Scientist: The target is a zinc/iron-chelating domain-containing protein from Pseudobdellovibrionaceae: MATATPKADKEDPTTWTKYTSGSCNTCRATCCSMPIEIRWEDLVKLNFVTDDDLGKPLKTVVSRLKKENVITAYRPESGLFAFKQTSAGKCRYLKGNRCGIYKTRPLVCREFPIRMGWRHGYCPKTPIK

The starting minibinder is: GPRIRVRFLFRERNADKLSKVEEILRSNFEVEIERDGRTARLEIEARGFPEAFLRYFLRIVRRLLQQ

Predicted starting complex, target first:
């Protein structure tokens, strides 16, 4: 017997619900199947950018990150990097139903769906069960 | 500041879905939304938002509203 509670569909925003404190603790990490852009600082923290890159032109670093399948693109307008998903359309750090780097995840992953301050946005929260 | 301007065509049968999408957009983004016939025009403040997520979200909204 299927549950009465509908599951969120990341492809259908009308199934999304408002984020509440603690939502991620009981979620299947559905947002790890969504494309993200991350900052230079995130690449440094994840060790994709290291001291060996210091002093190199940005284009050289971008080319290496693309060759190593870390990113698909650099966005000059925002300064963000399109983080490469696996062939299954998921984040490389997704482990089962949880982010394997949750405590150190990129800024965008910590901020989604909360934009700023007091506002709470919608997300495709999907219960673990 | 910089703004992203987007237009959606939507089928009349999806007007209720557009209303829900508008609620989600106003909750997740700083956005102005206007309807003009079967067109919804959005003006979204881009400052601080990841482009890949916004592109993804707008793509799935278009699909939803044109079904």
């Amino acid at each position: 017997m299927a549950t009465a509670t509908p599951k969120a569909d990341k492809e259908d925003p009308t199934t999304w619900t408002k984020y509440t404190s603690g939502s991620c603790n009981t979620c299947r990490a559905t947002c790890c199947s969504m494309p993200i852009e991350i900052r230079w600082e995130d690449l440094v923290k994840l060790n994709f950018v290291t001291d060996d890159d210091l002093g190199k032109p940005l284009k050289t670093v971008v080319s290496r990150l693309k060759k190593e399948n870390v990113i698909t693109a650099y966005r000059p307008e925002s300064g963000l990097f399109a983080f490469k998903q696996t062939s299954a359309g998921k984040c490389r750090y997704l482990k089962g139903n949880r982010c394997g780097i949750y405590k150190t995840r990129p800024l965008v992953c910590r901020e989604f769906p909360i934009r700023m301050g007091w506002r709470h946005g919608y997300c495709p929260k999907t219960p673990i069960k | 500041g910089p703004r992203i301007r987007v237009r959606f065509l939507f089928r009349e049968r999806n007007a209720d879905k557009l209303s829900k999408v508008e609620e989600i957009l106003r909750s997740n983004f700083e956005v102005e939304i206007e309807r003009d016939g079967r067109t919804a025009r959005l003006e979204i403040e881009a400052r601080g938002f990841p482009e890949a997520f916004l592109r993804y979200f707008l793509r799935i909204v278009r699909r939803l509203l044109q079904q």

Colleague: All structures and binding effects here are computed predictions, not measurements.

Scientist: Characterise the binding outcome of the first trial, binder edits F29Q and R59Y.

Colleague: Impaired binding is predicted. In the binder, F29 only grazes target R115 and R59 has no steady contact, so their contacts don't explain the loss. The variant cannot be placed confidently, and the starting design remains the parent.

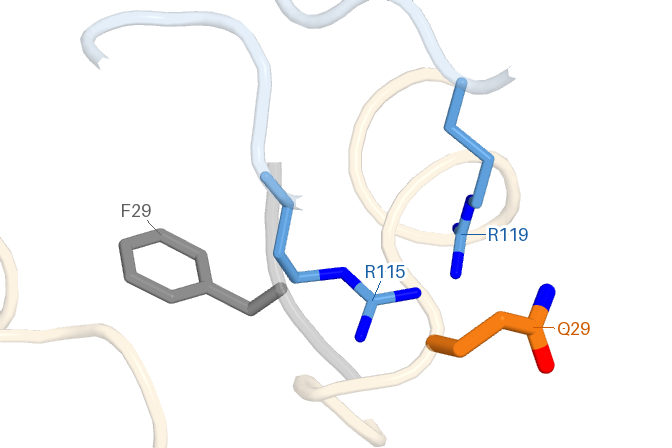
F29Q overlaid on the parent's pose near target R115 and R119, with the old side chain gray, the new orange and target residues blue. In every panel, a dashed line is a polar contact in that particular model; the discussion ignores those that don't recur across predictions.

Scientist: Do S27Y and F49H make it a weaker binder?

Colleague: Yes, a weaker one in the prediction. Binder S27 rests against target Y122, and F49 brushes target L80. With no reliable pose afterwards, neither edit can be singled out.

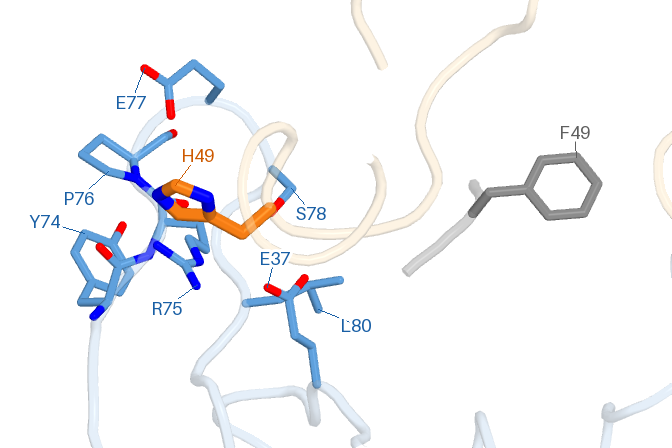
F49H overlaid on the parent's pose near target E37, R75 and L80.

Scientist: What is the expected effect of F49H with P50G and L64N?

Colleague: They are expected to enhance binding, and this becomes the parent. In the binder's loop, H49 settles against target M116, while G50 largely gives up proline's packing on target E37 and V108. On helix 2, N64 replaces a marginal leucine contact with a hydrogen bond to target E11's backbone and packing on D12. An amide may suit that acidic loop, though no edit is isolated.

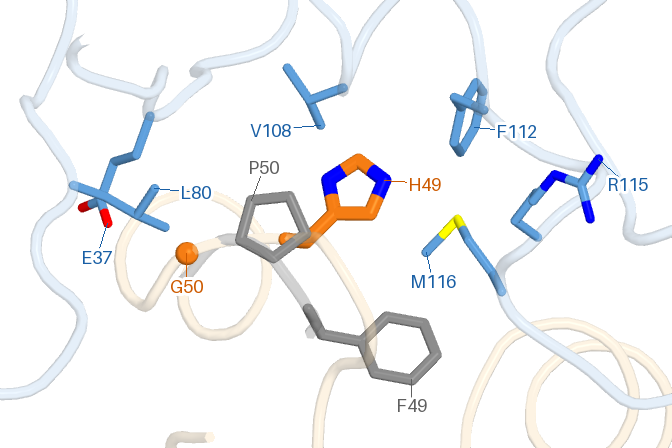
F49H and P50G with target E37, L80, V108 and M116.

Scientist: Do V21I and S27Y weaken the interaction?

Colleague: No, the modelled interaction tightens, and both helix 1 edits are kept. Binder Y27 retains contact with target Y122 and also reaches K18, packing and hydrogen bonding there. Binder position 21 merely shifts from grazing target T14 to P13. Tyrosine's reach may help, but its earlier loss alongside F49H suggests context matters.

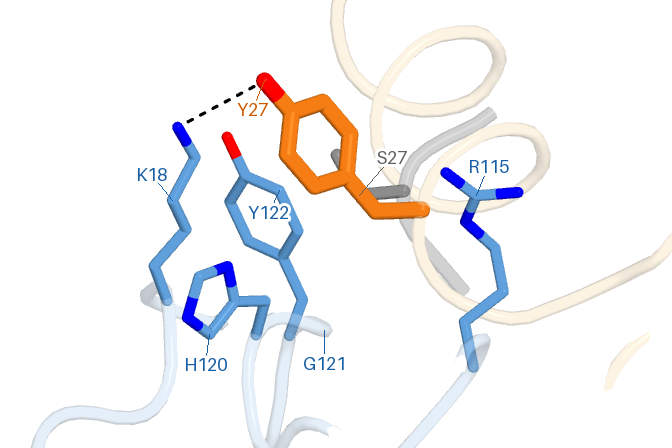
S27Y with target K18 and Y122.

Scientist: Do E23P and Y56F do anything to binding at all?

Colleague: Yes, they are predicted to weaken it. Binder P23 loses glutamate's packing and hydrogen bond with target Y122, and proline may distort helix 1. Binder F56 still lies against target M34 and P35, but lacks the hydroxyl to bond with K10's backbone. Either loss could matter.

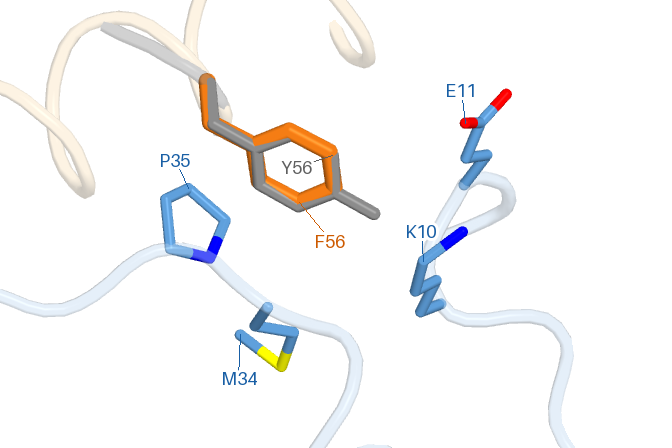
Y56F with target K10, E11, M34 and P35.

Scientist: How would you characterise I24M, F29V and R47V?

Colleague: Predicted binding is greatly impaired, and the pose shifts. Binder M24 keeps target P13 but loses Y122, V29 skims target W118 instead of R115, and binder position 47 stays unengaged. Flexible methionine may fit less well than branched isoleucine, though the other edits could contribute.

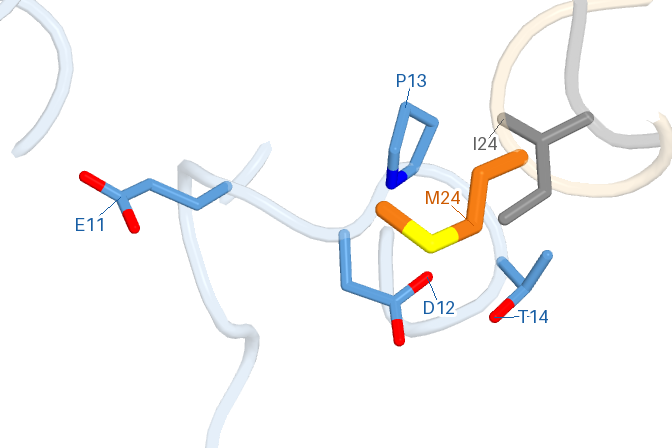
I24M near target P13 and T14, with the parent overlaid on the new pose.

Scientist: Is the binder weaker with F29W and F53L?

Colleague: Not weaker; it is predicted to be stronger, and both carry forward. Binder L53 keeps phenylalanine's hydrophobic partners, target M34 and F112. W29 gains a hydrogen bond to target R115 through its own backbone. Binder H49 also gains target P113 and I114's backbone, and A52 gains target P35, so the region may settle more closely.

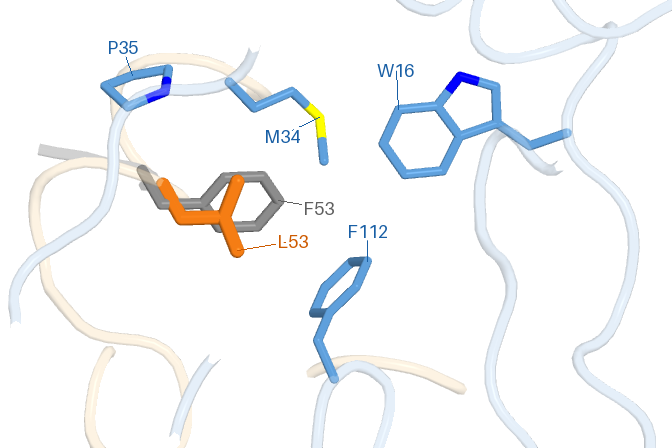
F53L with target W16, M34, P35 and F112.

Scientist: What should I expect from Y27K and Y56I?

Colleague: Expect sharply diminished binding, with no dependable pose. Binder Y27 lies against target K18 and Y122, while Y56 covers target M34 and P35 and hydrogen bonds to E11 and K10's backbone. Neither replacement offers a ring with a hydroxyl, so both patches probably suffer.

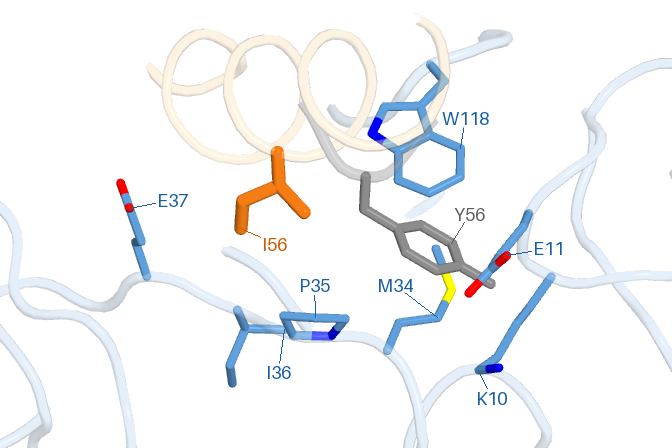
Y56I with target K10, E11, M34 and P35.

Scientist: Do Y56L and N64L weaken the interaction?

Colleague: Yes, greatly in the prediction, leaving the pose uncertain. Both original binder residues hydrogen bond to the target's K10 and E11 stretch. Leucine side chains cannot, which may explain the loss.

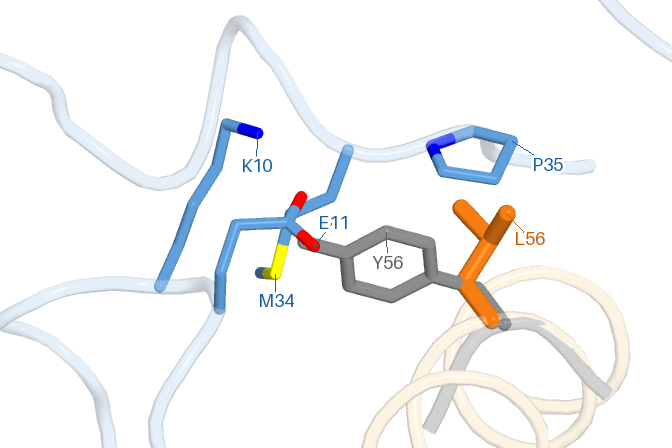
Y56L overlaid on the parent's pose near target K10, E11, M34 and P35.

Scientist: Do Y27P and N64L affect binding at all?

Colleague: Yes, computed binding is far weaker, without a trustworthy pose. The binder gives up its ring against target K18 and Y122 and its amide bonded to target E11's backbone. Proline could also disrupt helix 1.

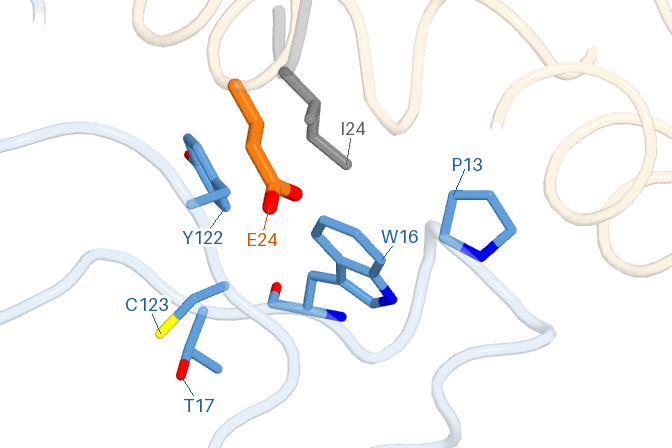
I24E overlaid on the parent's pose near target P13, W16 and Y122.

Scientist: Characterise the outcome of I24E and R63Q.

Colleague: Severely impaired binding is predicted, with no clear placement. Binder I24 sits among target P13, W16 and Y122, where burying a charge is probably costly. Neutral glutamine also cannot keep binder R63's salt bridge with target E11.

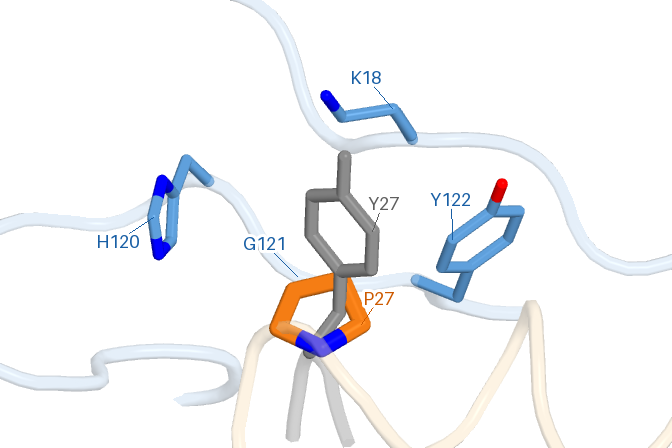
Y27P overlaid on the parent's pose near target K18 and Y122.

Scientist: Do K20R and I60T make a weaker binder?

Colleague: Yes, far weaker as modelled, and the pose is unresolved. Binder K20 leans on target Y122, and I60 on target E11 and P13. Smaller, more polar threonine may cover that patch poorly, though arginine's bulkier tip could also interfere.

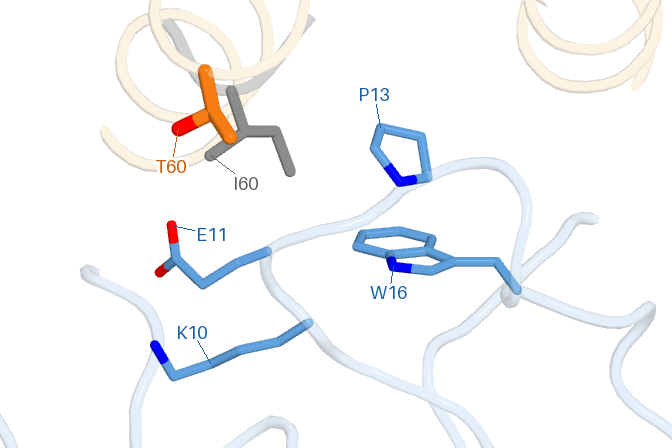
I60T overlaid on the parent's pose near target E11, P13 and W16.

Scientist: What is the expected effect of E23F and E51F?

Colleague: They are expected to diminish binding greatly, with no reliable pose. Phenylalanine cannot reproduce binder E23's hydrogen bond to target Y122. Binder E51 bonds to target E37 through its own backbone, so any cost there is harder to explain.

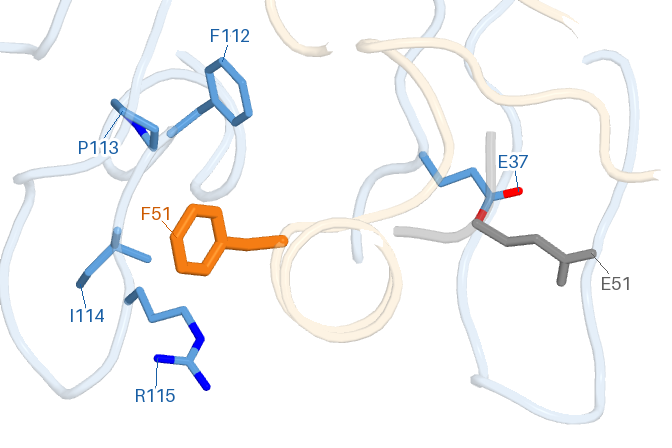
E51F overlaid on the parent's pose near target E37, F112 and R115.

Scientist: Do L9P and K17N weaken the interaction?

Colleague: No, it is predicted to tighten, making this the parent. The contacts don't explain why. Binder position 9, on strand 1, has no steady target contact either way, and N17 touches target T14 as lysine does. Binder I24 even loses target P13, and N64 its bond to target E11's backbone.

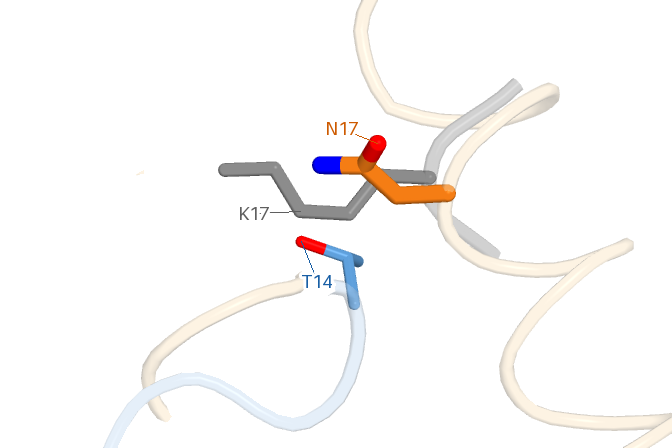
K17N with target T14.

Scientist: Do R47D and Q66R do anything to binding?

Colleague: Yes, they strengthen predicted binding, and both are kept. The binder's loop residue R47 sits near target R115, so aspartate, which just brushes target M116, plausibly relieves repulsion. Binder position 66 stays unengaged. Elsewhere, binder K20 gains hydrogen bonds to the backbones of target T14 and W16, while A52 loses one to target E37.

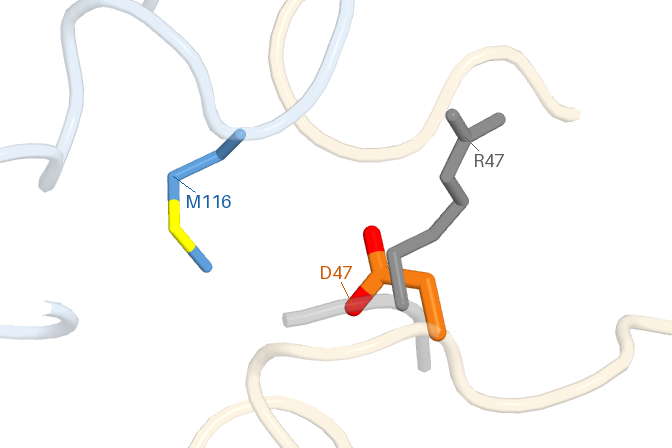
R47D with target M116.

Scientist: Characterise the trial with E51R and A52H.

Colleague: Heavily impaired binding is predicted. Binder E51 lies near like-charged target E37, yet arginine forms no steady salt bridge and the backbone hydrogen bond disappears. Binder H52 keeps target I36 and E37 but loses P35. Larger side chains may unseat the start of helix 2.

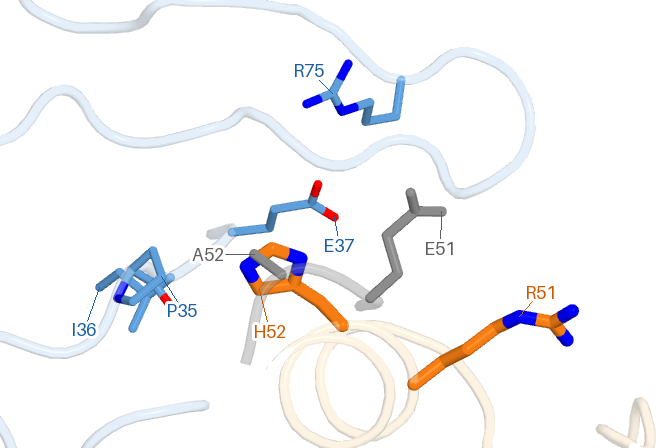
A52H and E51R with target P35, I36, E37 and R75.

Scientist: Is the binder weaker with N17A and E23R?

Colleague: Yes, much weaker by prediction. Binder A17 retains little of asparagine's contact with target T14, while R23 still packs and hydrogen bonds with target Y122. Binder I21 loses target P13, but other contacts appear, so the size of the drop is unexplained.

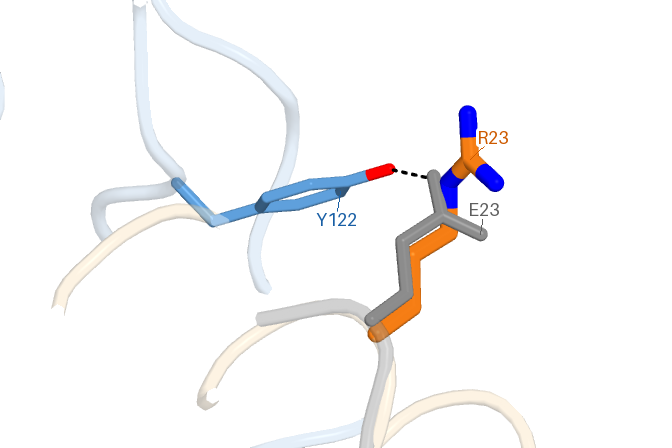
E23R with target Y122.

Scientist: What effect is expected from Y27P, H49L and Y56I?

Colleague: Greatly diminished binding is expected, with no convincing pose. Binder H49 by now packs against target V108 and E111 and hydrogen bonds to E111. Leucine cannot make that bond, and both interface tyrosines go too, so the blame cannot be divided.

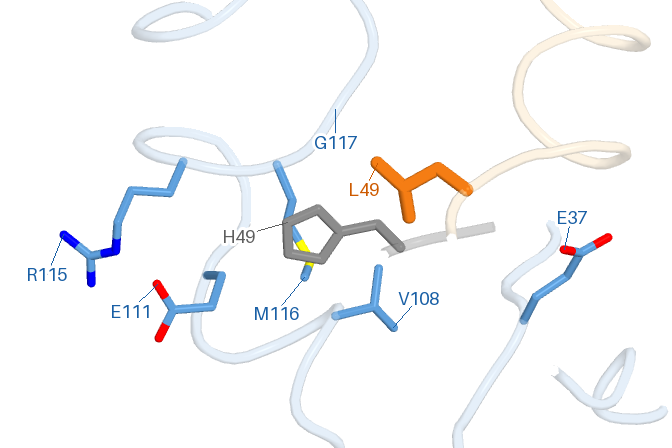
H49L with target V108, E111 and M116.

Scientist: Do Y27K and E51D weaken the interaction?

Colleague: Yes, the modelled interaction weakens greatly. Binder K27 loses tyrosine's hold on target K18 and Y122, and D51 loses the backbone bond to target E37. Keeping the negative charge does not preserve that contact here.

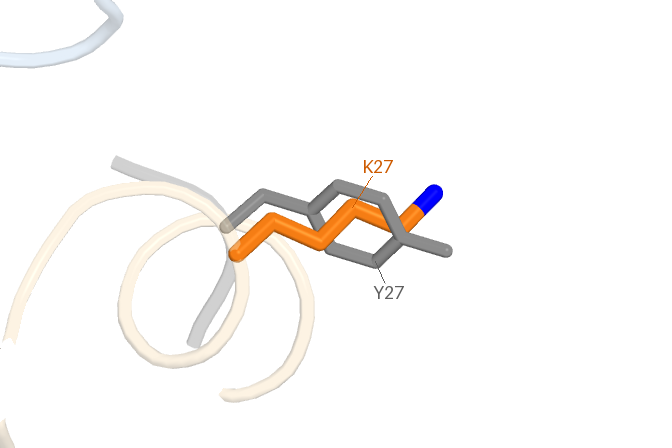
Y27K, with the parent overlaid on the new pose.

Scientist: Which design is best overall?

Colleague: The one carrying L9P, K17N, V21I, S27Y, F29W, R47D, F49H, P50G, F53L, L64N and Q66R. It is predicted to bind far better than the start, with a confidently modelled interface: GPRIRVRFPFRERNADNLSKIEEILRYNWEVEIERDGRTARLEIEADGHGEALLRYFLRIVRRNLRQ

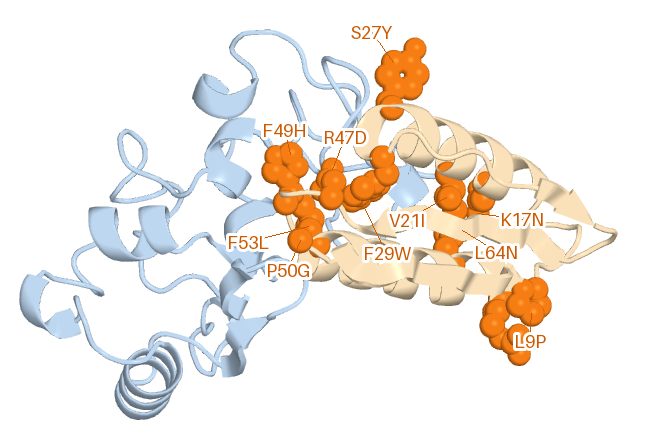
The final complex, with the target pale blue, the binder pale orange and side chains that differ from the start as orange spheres.

Scientist: What does this target want from a binder?

Colleague: On helix 1, the predictions favor surrounding target Y122 with hydrophobic I24, aromatic Y27 and hydrogen-bonding E23 and N28, while binder K20 bonds to the target backbone nearby. In the binder's loop, they favor polar H49 beside target E111 and an acidic residue over arginine at 47.

On helix 2, they favor E51's backbone against target E37, small A52 against target P35, and hydrophobic L53, F57 and I60 across target M34, F112, W16 and P13. Binder Y56 supplies both packing and hydrogen bonds, while positive R63 and polar N64 meet target E11 and D12.

They disfavor replacing either interface tyrosine, putting proline in helix 1, making binder positions 24 or 60 polar, and enlarging 51 and 52. Because every trial combines edits, each single-position preference remains an inference.